The starting design is a 124-residue nanobody set against a response regulator from an Ignavibacteria bacterium, or possibly one domain of that protein.

Target: MKRKKILLVEDEKAIQILIVYNLKKFGLEVELKENAESALEYLNHQTDYPDLIISDVLLPGMNGVNFCKVLKNTSEISEIPFILLSSVDYDFYRDGAASAGADLFMTKPFRIKDFLNAINELGIN

Starting nanobody: EVQLVESGGGLVQPGGSLRLSCAASGRIDNIDDMGWYRQAPGKGRELVAGILVGIDFTGYADSVKGRFTISRDNAKNTLYLQMNSLRPEDTAVYYCAFRVNYYSGGSPGYELYWGQGTLVTVSS

Numbering runs sequentially along each chain and follows no antibody scheme. All structures and effects described here come from computation, not from experiment.

The nanobody covers two neighbouring patches. Its CDR2 residues L52, I55 and F57 lie on a helical face formed by target V65, K69, F92, Y93, D95, G96 and S99, with framework L47 against target Y90 and F92. In CDR3, R99, N101 and G109 meet the target loop from L59 to G61, while Y103 and P108 reach target E37. From CDR1, D32 hydrogen-bonds to target N63 and N66, and D33 to target Y93. Each step modifies the template, meaning the best design so far, and is compared with it.

The first step is Y110L, in CDR3, where the tyrosine only grazes target L59, P60 and G61. Think of Y110L as a predicted upgrade to binding. The leucine rests against target L58, and binder R99 gains a hydrogen bond to target Y93. A compact aliphatic side chain probably settles against L58 more easily in this setting. The variant becomes the template.

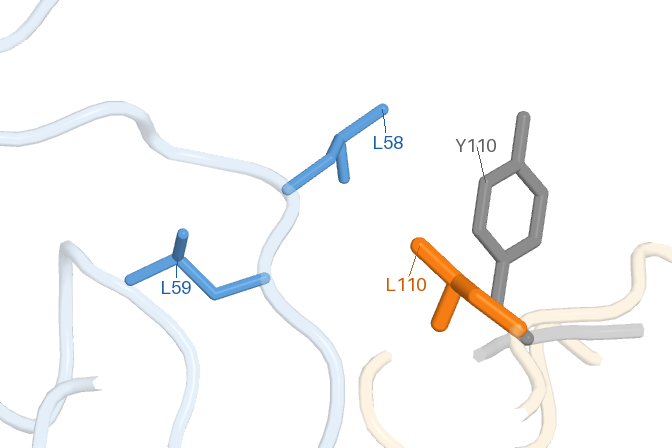
Y110L near target L58 and L59, with the old binder laid onto the new pose; the old side chain is gray, the new one orange and target residues blue. These views use one predicted model apiece and draw its polar contacts as dashes; some don't hold up in repeat predictions, and the text doesn't count them.

The next step is G54D/L110Y/E111Y. G54 in CDR2 skims target N66, L110 lies against target L58, and E111 in CDR3 has no lasting contact. In this binder, the combination is predicted to reduce binding. D54 hydrogen-bonds to target N63, Y110 meets target L58 and V88, and Y111 stays clear. However, binder R99 loses target L58 and Y93, and binder N101 loses target P60. A disturbed CDR3 may outweigh the gains, though no single change can be blamed. The template is kept.

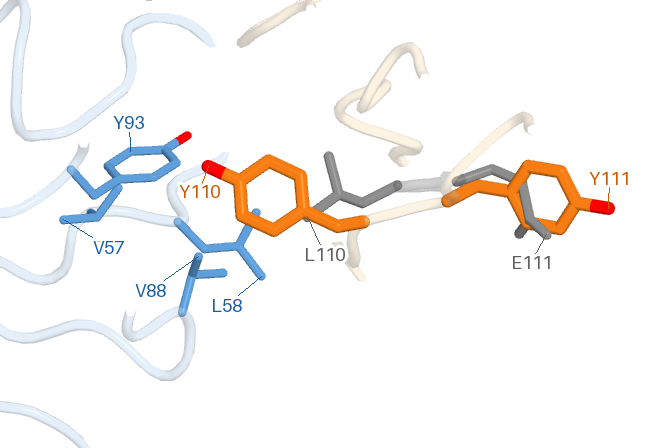
L110Y and E111Y with target V57, L58, V88 and Y93, the old binder laid onto the new pose.

R99K shortens a CDR3 side chain that leans on target L58 and hydrogen-bonds to target Y93. The prediction for R99K: a worse binder. The lysine merely brushes target L59, G61 and N63. It keeps the charge but apparently cannot replace the arginine's reach to Y93 in this template, so it is not adopted.

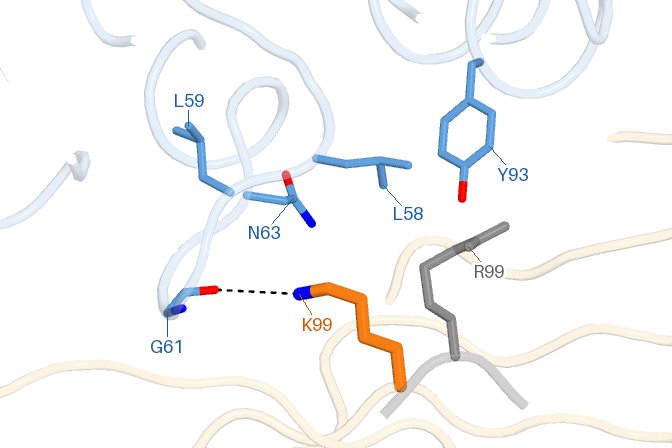
R99K with target L58, L59, G61, N63 and Y93.

G54S adds a small polar side chain where the glycine hardly meets target N66. The computed change in binding is essentially none. The serine hydrogen-bonds to target N63 and touches N66, while binder I55 loses target G96 and binder P108 loses target P60. Gains and losses may cancel, and the template stays.

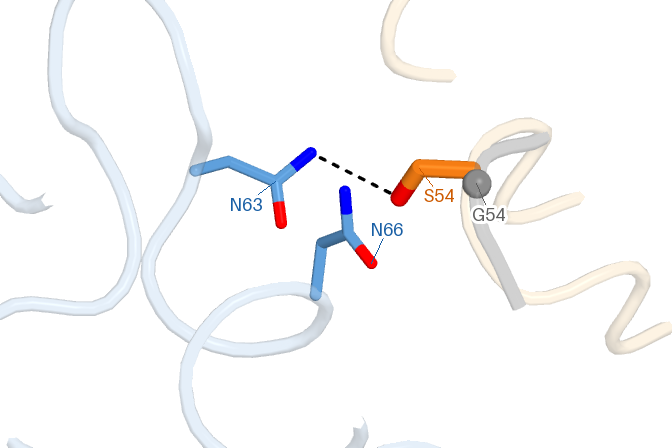
G54S with target N63 and N66.

D33S replaces a CDR1 aspartate that both hydrogen-bonds to target Y93 and lies against it. The variant's predicted grip on the target is far looser than before. The serine keeps the hydrogen bond but not the close packing. Binder R99 also loses Y93, and binder N101 loses target L59 and P60. The aspartate may be holding the oppositely charged arginine in place, and with it CDR3. D33 is retained.

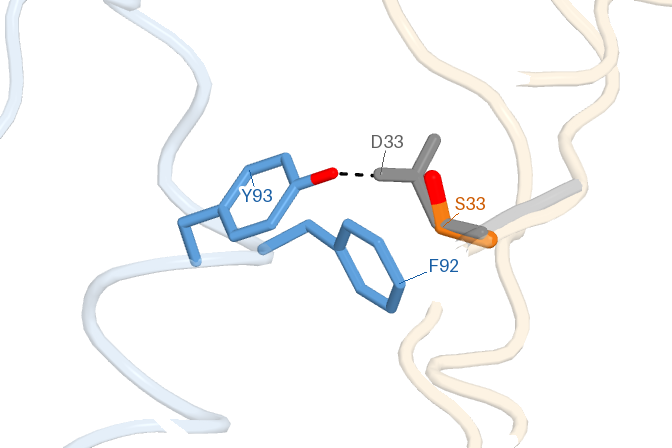
D33S with target F92 and Y93.

N101T alters a CDR3 residue that hydrogen-bonds to the backbone of target L59 and G61 and sits against P60 and G61. Think of N101T as a large predicted downgrade. The variant cannot be placed reliably on the target and is dropped. Threonine is shorter, branches near its backbone and lacks the amide, so it probably cannot make the same bonds.

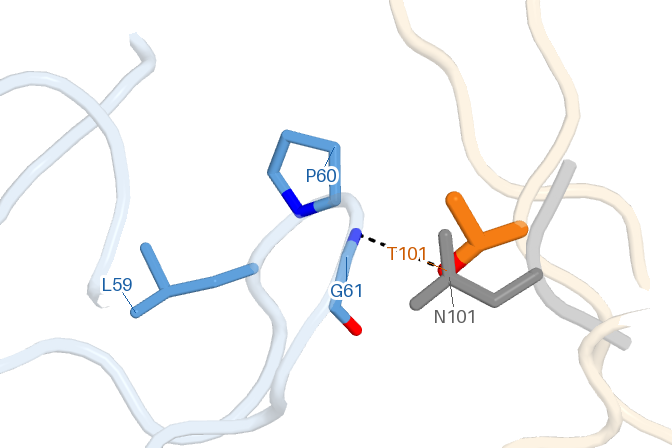
N101T with target L59, P60 and G61.

L52E puts a charge where the leucine nestles against target F92, Y93 and G96. In this binder, L52E is expected to reduce binding sharply. No dependable pose emerges. Burying a carboxylate in this largely nonpolar patch is likely to be costly, and the template is unchanged.

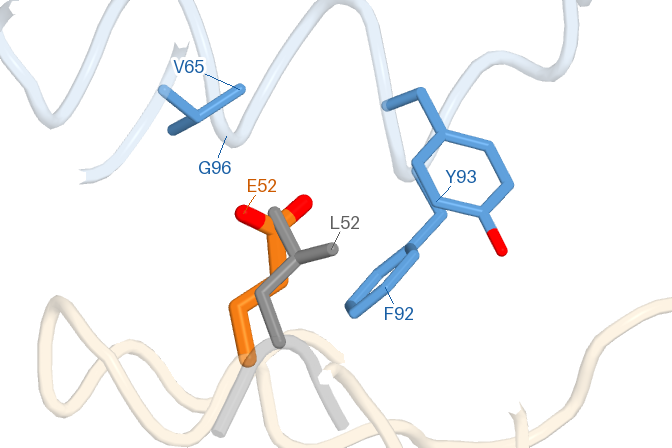
L52E with target V65, F92, Y93 and G96.

L52M/F57N/R99I changes that leucine again, along with F57, which covers target F92, D95, G96 and S99, and R99, which engages target L58 and Y93. The prediction for the trio: a much worse binder. Its position on the target is uncertain, and it is discarded. Losing an aromatic surface and a hydrogen-bonding cation together is a plausible cause, but the changes cannot be separated.

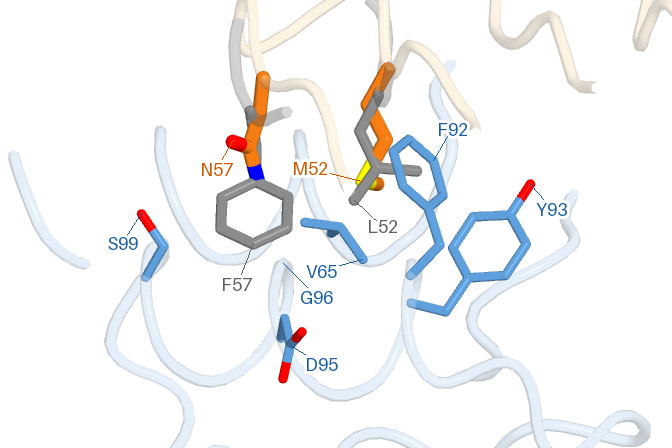
L52M and F57N with target V65, F92, Y93, D95, G96 and S99.

L110F swaps the leucine beside target L58 for an aromatic ring. Computed binding decreases. Like the original tyrosine, the phenylalanine only grazes target L59, P60 and G61, and binder R99 also loses L58. This suggests that shape matters more here than hydrophobic bulk. L110 stays.

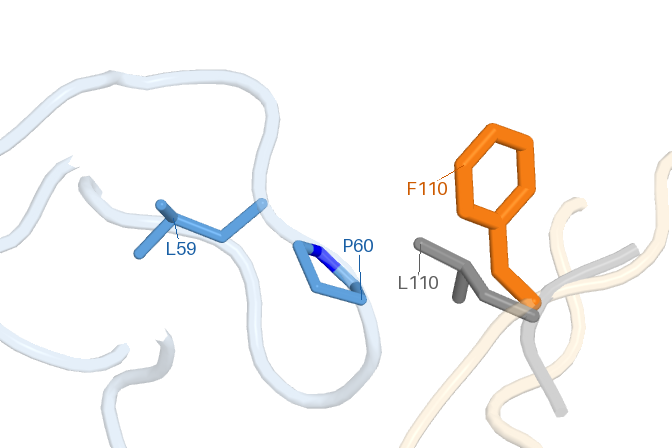
L110F with target L59 and P60, the old binder laid onto the new pose.

D32T/F57H/Y103V touches all three CDRs. In the template, D32 rests against target N63, F57 spans target F92, D95, G96 and S99, and Y103 makes no persistent contact. This variant's modelled grip is far looser, and it is set aside without a trustworthy pose. The smaller, more polar ring at 57 or the loss of the aspartate could be responsible, but neither is isolated.

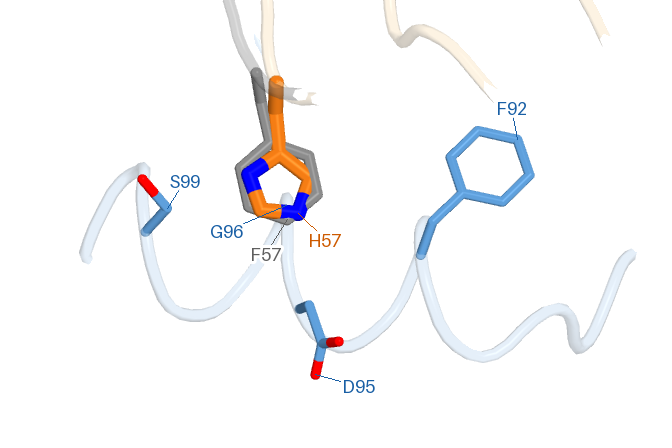
F57H with target F92, D95, G96 and S99.

L52F/L110Y/E111T enlarges the residue against target F92, Y93 and G96, restores tyrosine in place of the leucine beside target L58, and alters E111, which lies away from the target. Think of this set as a predicted upgrade. F52 keeps the leucine's partners and adds target N63 and V65, whereas Y110 makes only glancing contact and T111 nothing steady. Binder D32 gains hydrogen bonds to target N63 and N66, and binder D33 lets go of target Y93. Fuller coverage of the helical face is a plausible reason, although this step alone cannot assign credit. All three changes enter the template.

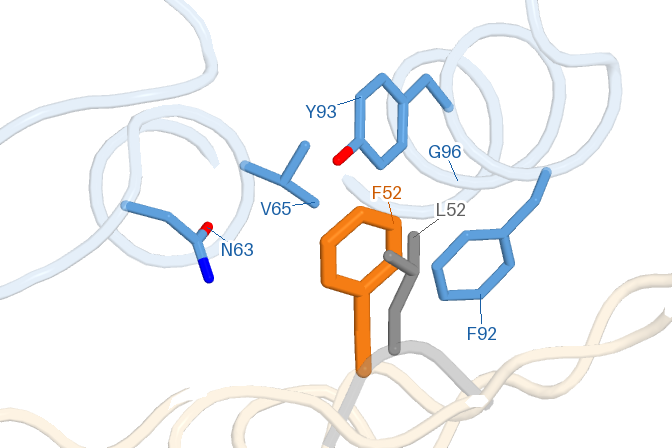
L52F with target N63, V65, F92, Y93 and G96.

F57V removes the ring lying across target F92, D95, G96 and S99. In this binder, F57V is predicted to reduce binding greatly. Valine reaches only S99, and binder I55 loses target V65. A broad side chain seems necessary to cover the flat surface around G96, so F57 remains.

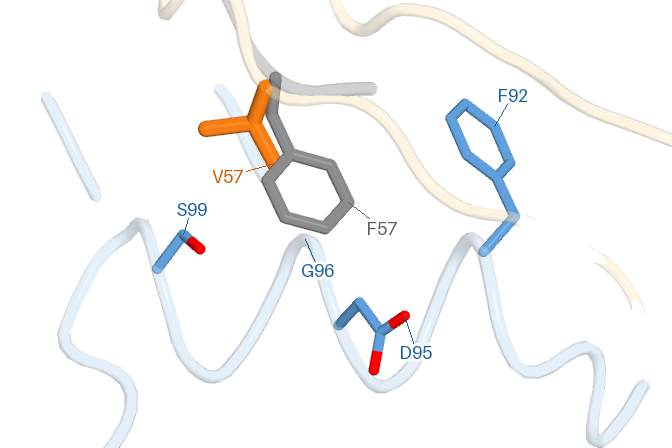
F57V with target F92, D95, G96 and S99.

D33S returns on the current template, where the aspartate no longer engages target Y93 and only skims target N63. The prediction for D33S: a better binder. The serine has no regular target contact, while binder I55 gains target N66 and binder D62 moves against target D91. These shifts do not clearly explain the result. With the Y93 network already gone, the aspartate may have become a charge with little to do. S33 is carried forward.

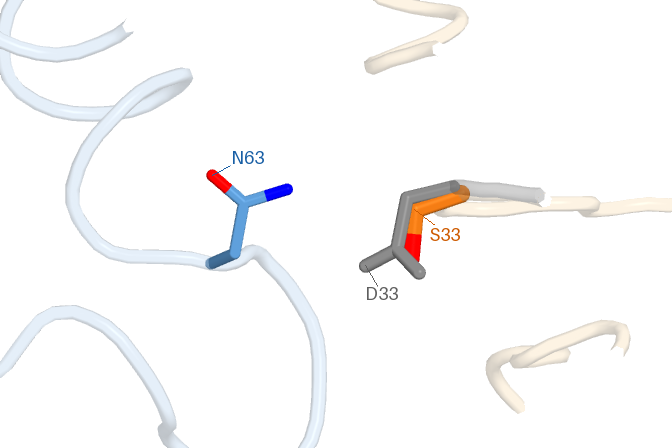
D33S with target N63.

R99K also returns, with the arginine now bonding only to the backbone of target L59. Computed binding increases. The lysine lies against target L58 and hydrogen-bonds to the backbone of both L59 and G61, and binder Y110 comes onto L58 too. With no bond to Y93 left to lose, the slimmer cation probably fits this loop better. K99 joins the template.

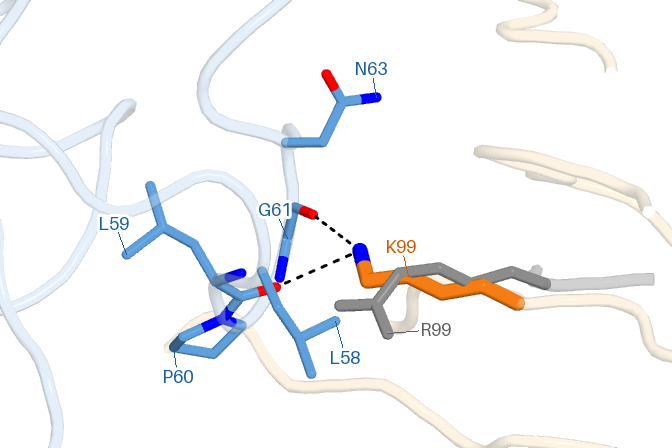
R99K with target L58, L59, P60, G61 and N63.

F52L restores leucine where the ring now meets target N63, V65, F92 and Y93. The variant's predicted grip is looser than before. Leucine holds only V65 and F92, and binder framework residue Y37 loses target Y90. This isolates a benefit of phenylalanine in the present background, probably from filling more of the site, and F52 is kept.

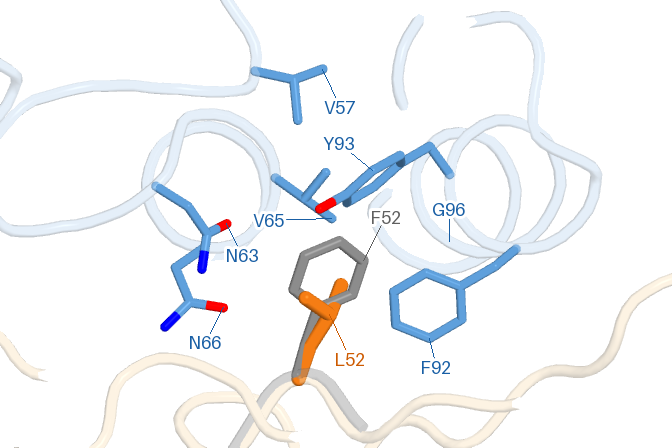
F52L with target V57, N63, V65, N66, F92, Y93 and G96.

D32S shortens a residue that sits against target N63 and hydrogen-bonds to its side chain and backbone. Think of D32S as a large predicted downgrade. No reliable placement is found. Serine likely lacks the reach and the paired oxygens needed to hold N63 this way, so the aspartate stays.

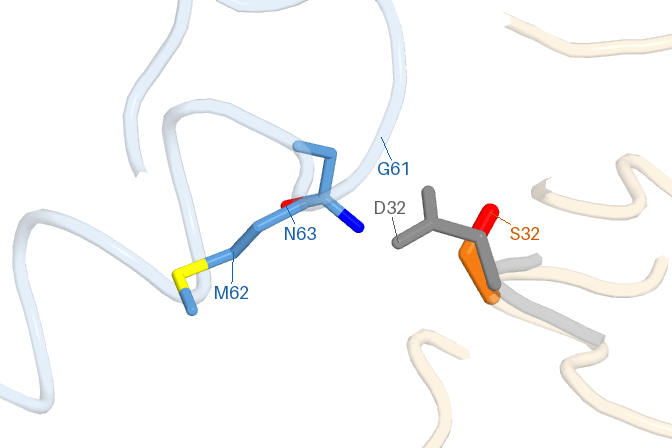
D32S with target G61, M62 and N63.

F52I puts a side chain branched near the backbone in place of the ring against target N63, V65, F92 and Y93. In this binder, F52I is expected to reduce binding steeply. Isoleucine keeps only V65 and F92, and binder Y37 again loses target Y90. The contacts match those of leucine and do not explain the larger drop, although the branching may fit poorly. The template stands.

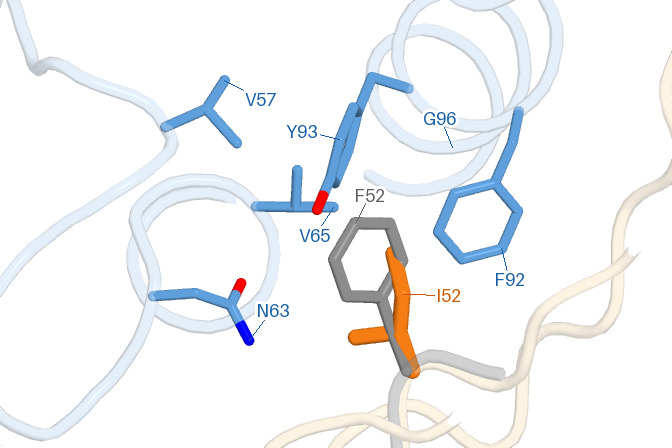
F52I with target V57, N63, V65, F92, Y93 and G96.

The best design overall carries D33S/L52F/R99K/E111T relative to the start, with position 110 back at tyrosine. It is predicted to bind far better than the starting nanobody, and its interface is modelled with confidence.

Final nanobody: EVQLVESGGGLVQPGGSLRLSCAASGRIDNIDSMGWYRQAPGKGRELVAGIFVGIDFTGYADSVKGRFTISRDNAKNTLYLQMNSLRPEDTAVYYCAFKVNYYSGGSPGYTLYWGQGTLVTVSS

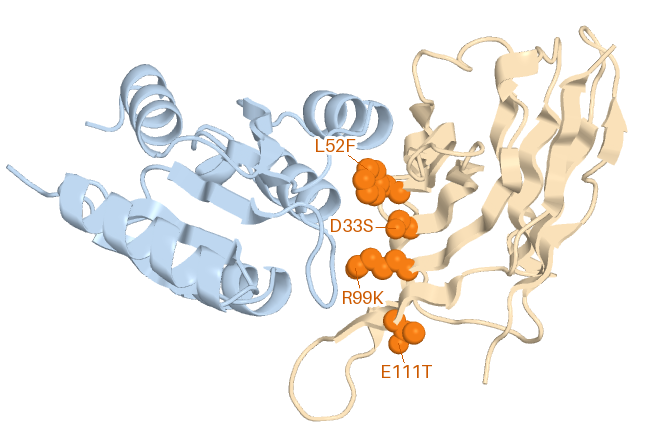
The whole final complex, with the target pale blue, the binder pale orange and side chains that differ from the start as orange spheres.

The predictions favor a binder that covers the target's helical face with aromatic rings, using F52 against target N63, V65, F92 and Y93, and F57 over target F92, D95, G96 and S99. Along the adjoining loop they favor precise polar groups: an aspartate at binder 32 for target N63, an amide at 101 for the backbone of target G61, and a cation at 99 reaching the backbone of target L59 and G61. Framework Y37 and L47 rest on target Y90 and K65 forms a salt bridge with target D95, though none of these is varied.

The modelled outcomes argue against a charged or smaller side chain at binder 52, a small one at 57, and shorter substitutes at 32 or 101. Other preferences depend on their neighbours. Leucine is favored at 110 in the starting background, yet the best design has tyrosine. D33 and R99 are preferred while they engage target Y93, whereas S33 and K99 are preferred once F52 is present and those bonds have gone. A change that fails on one template is therefore worth retesting after nearby contacts shift.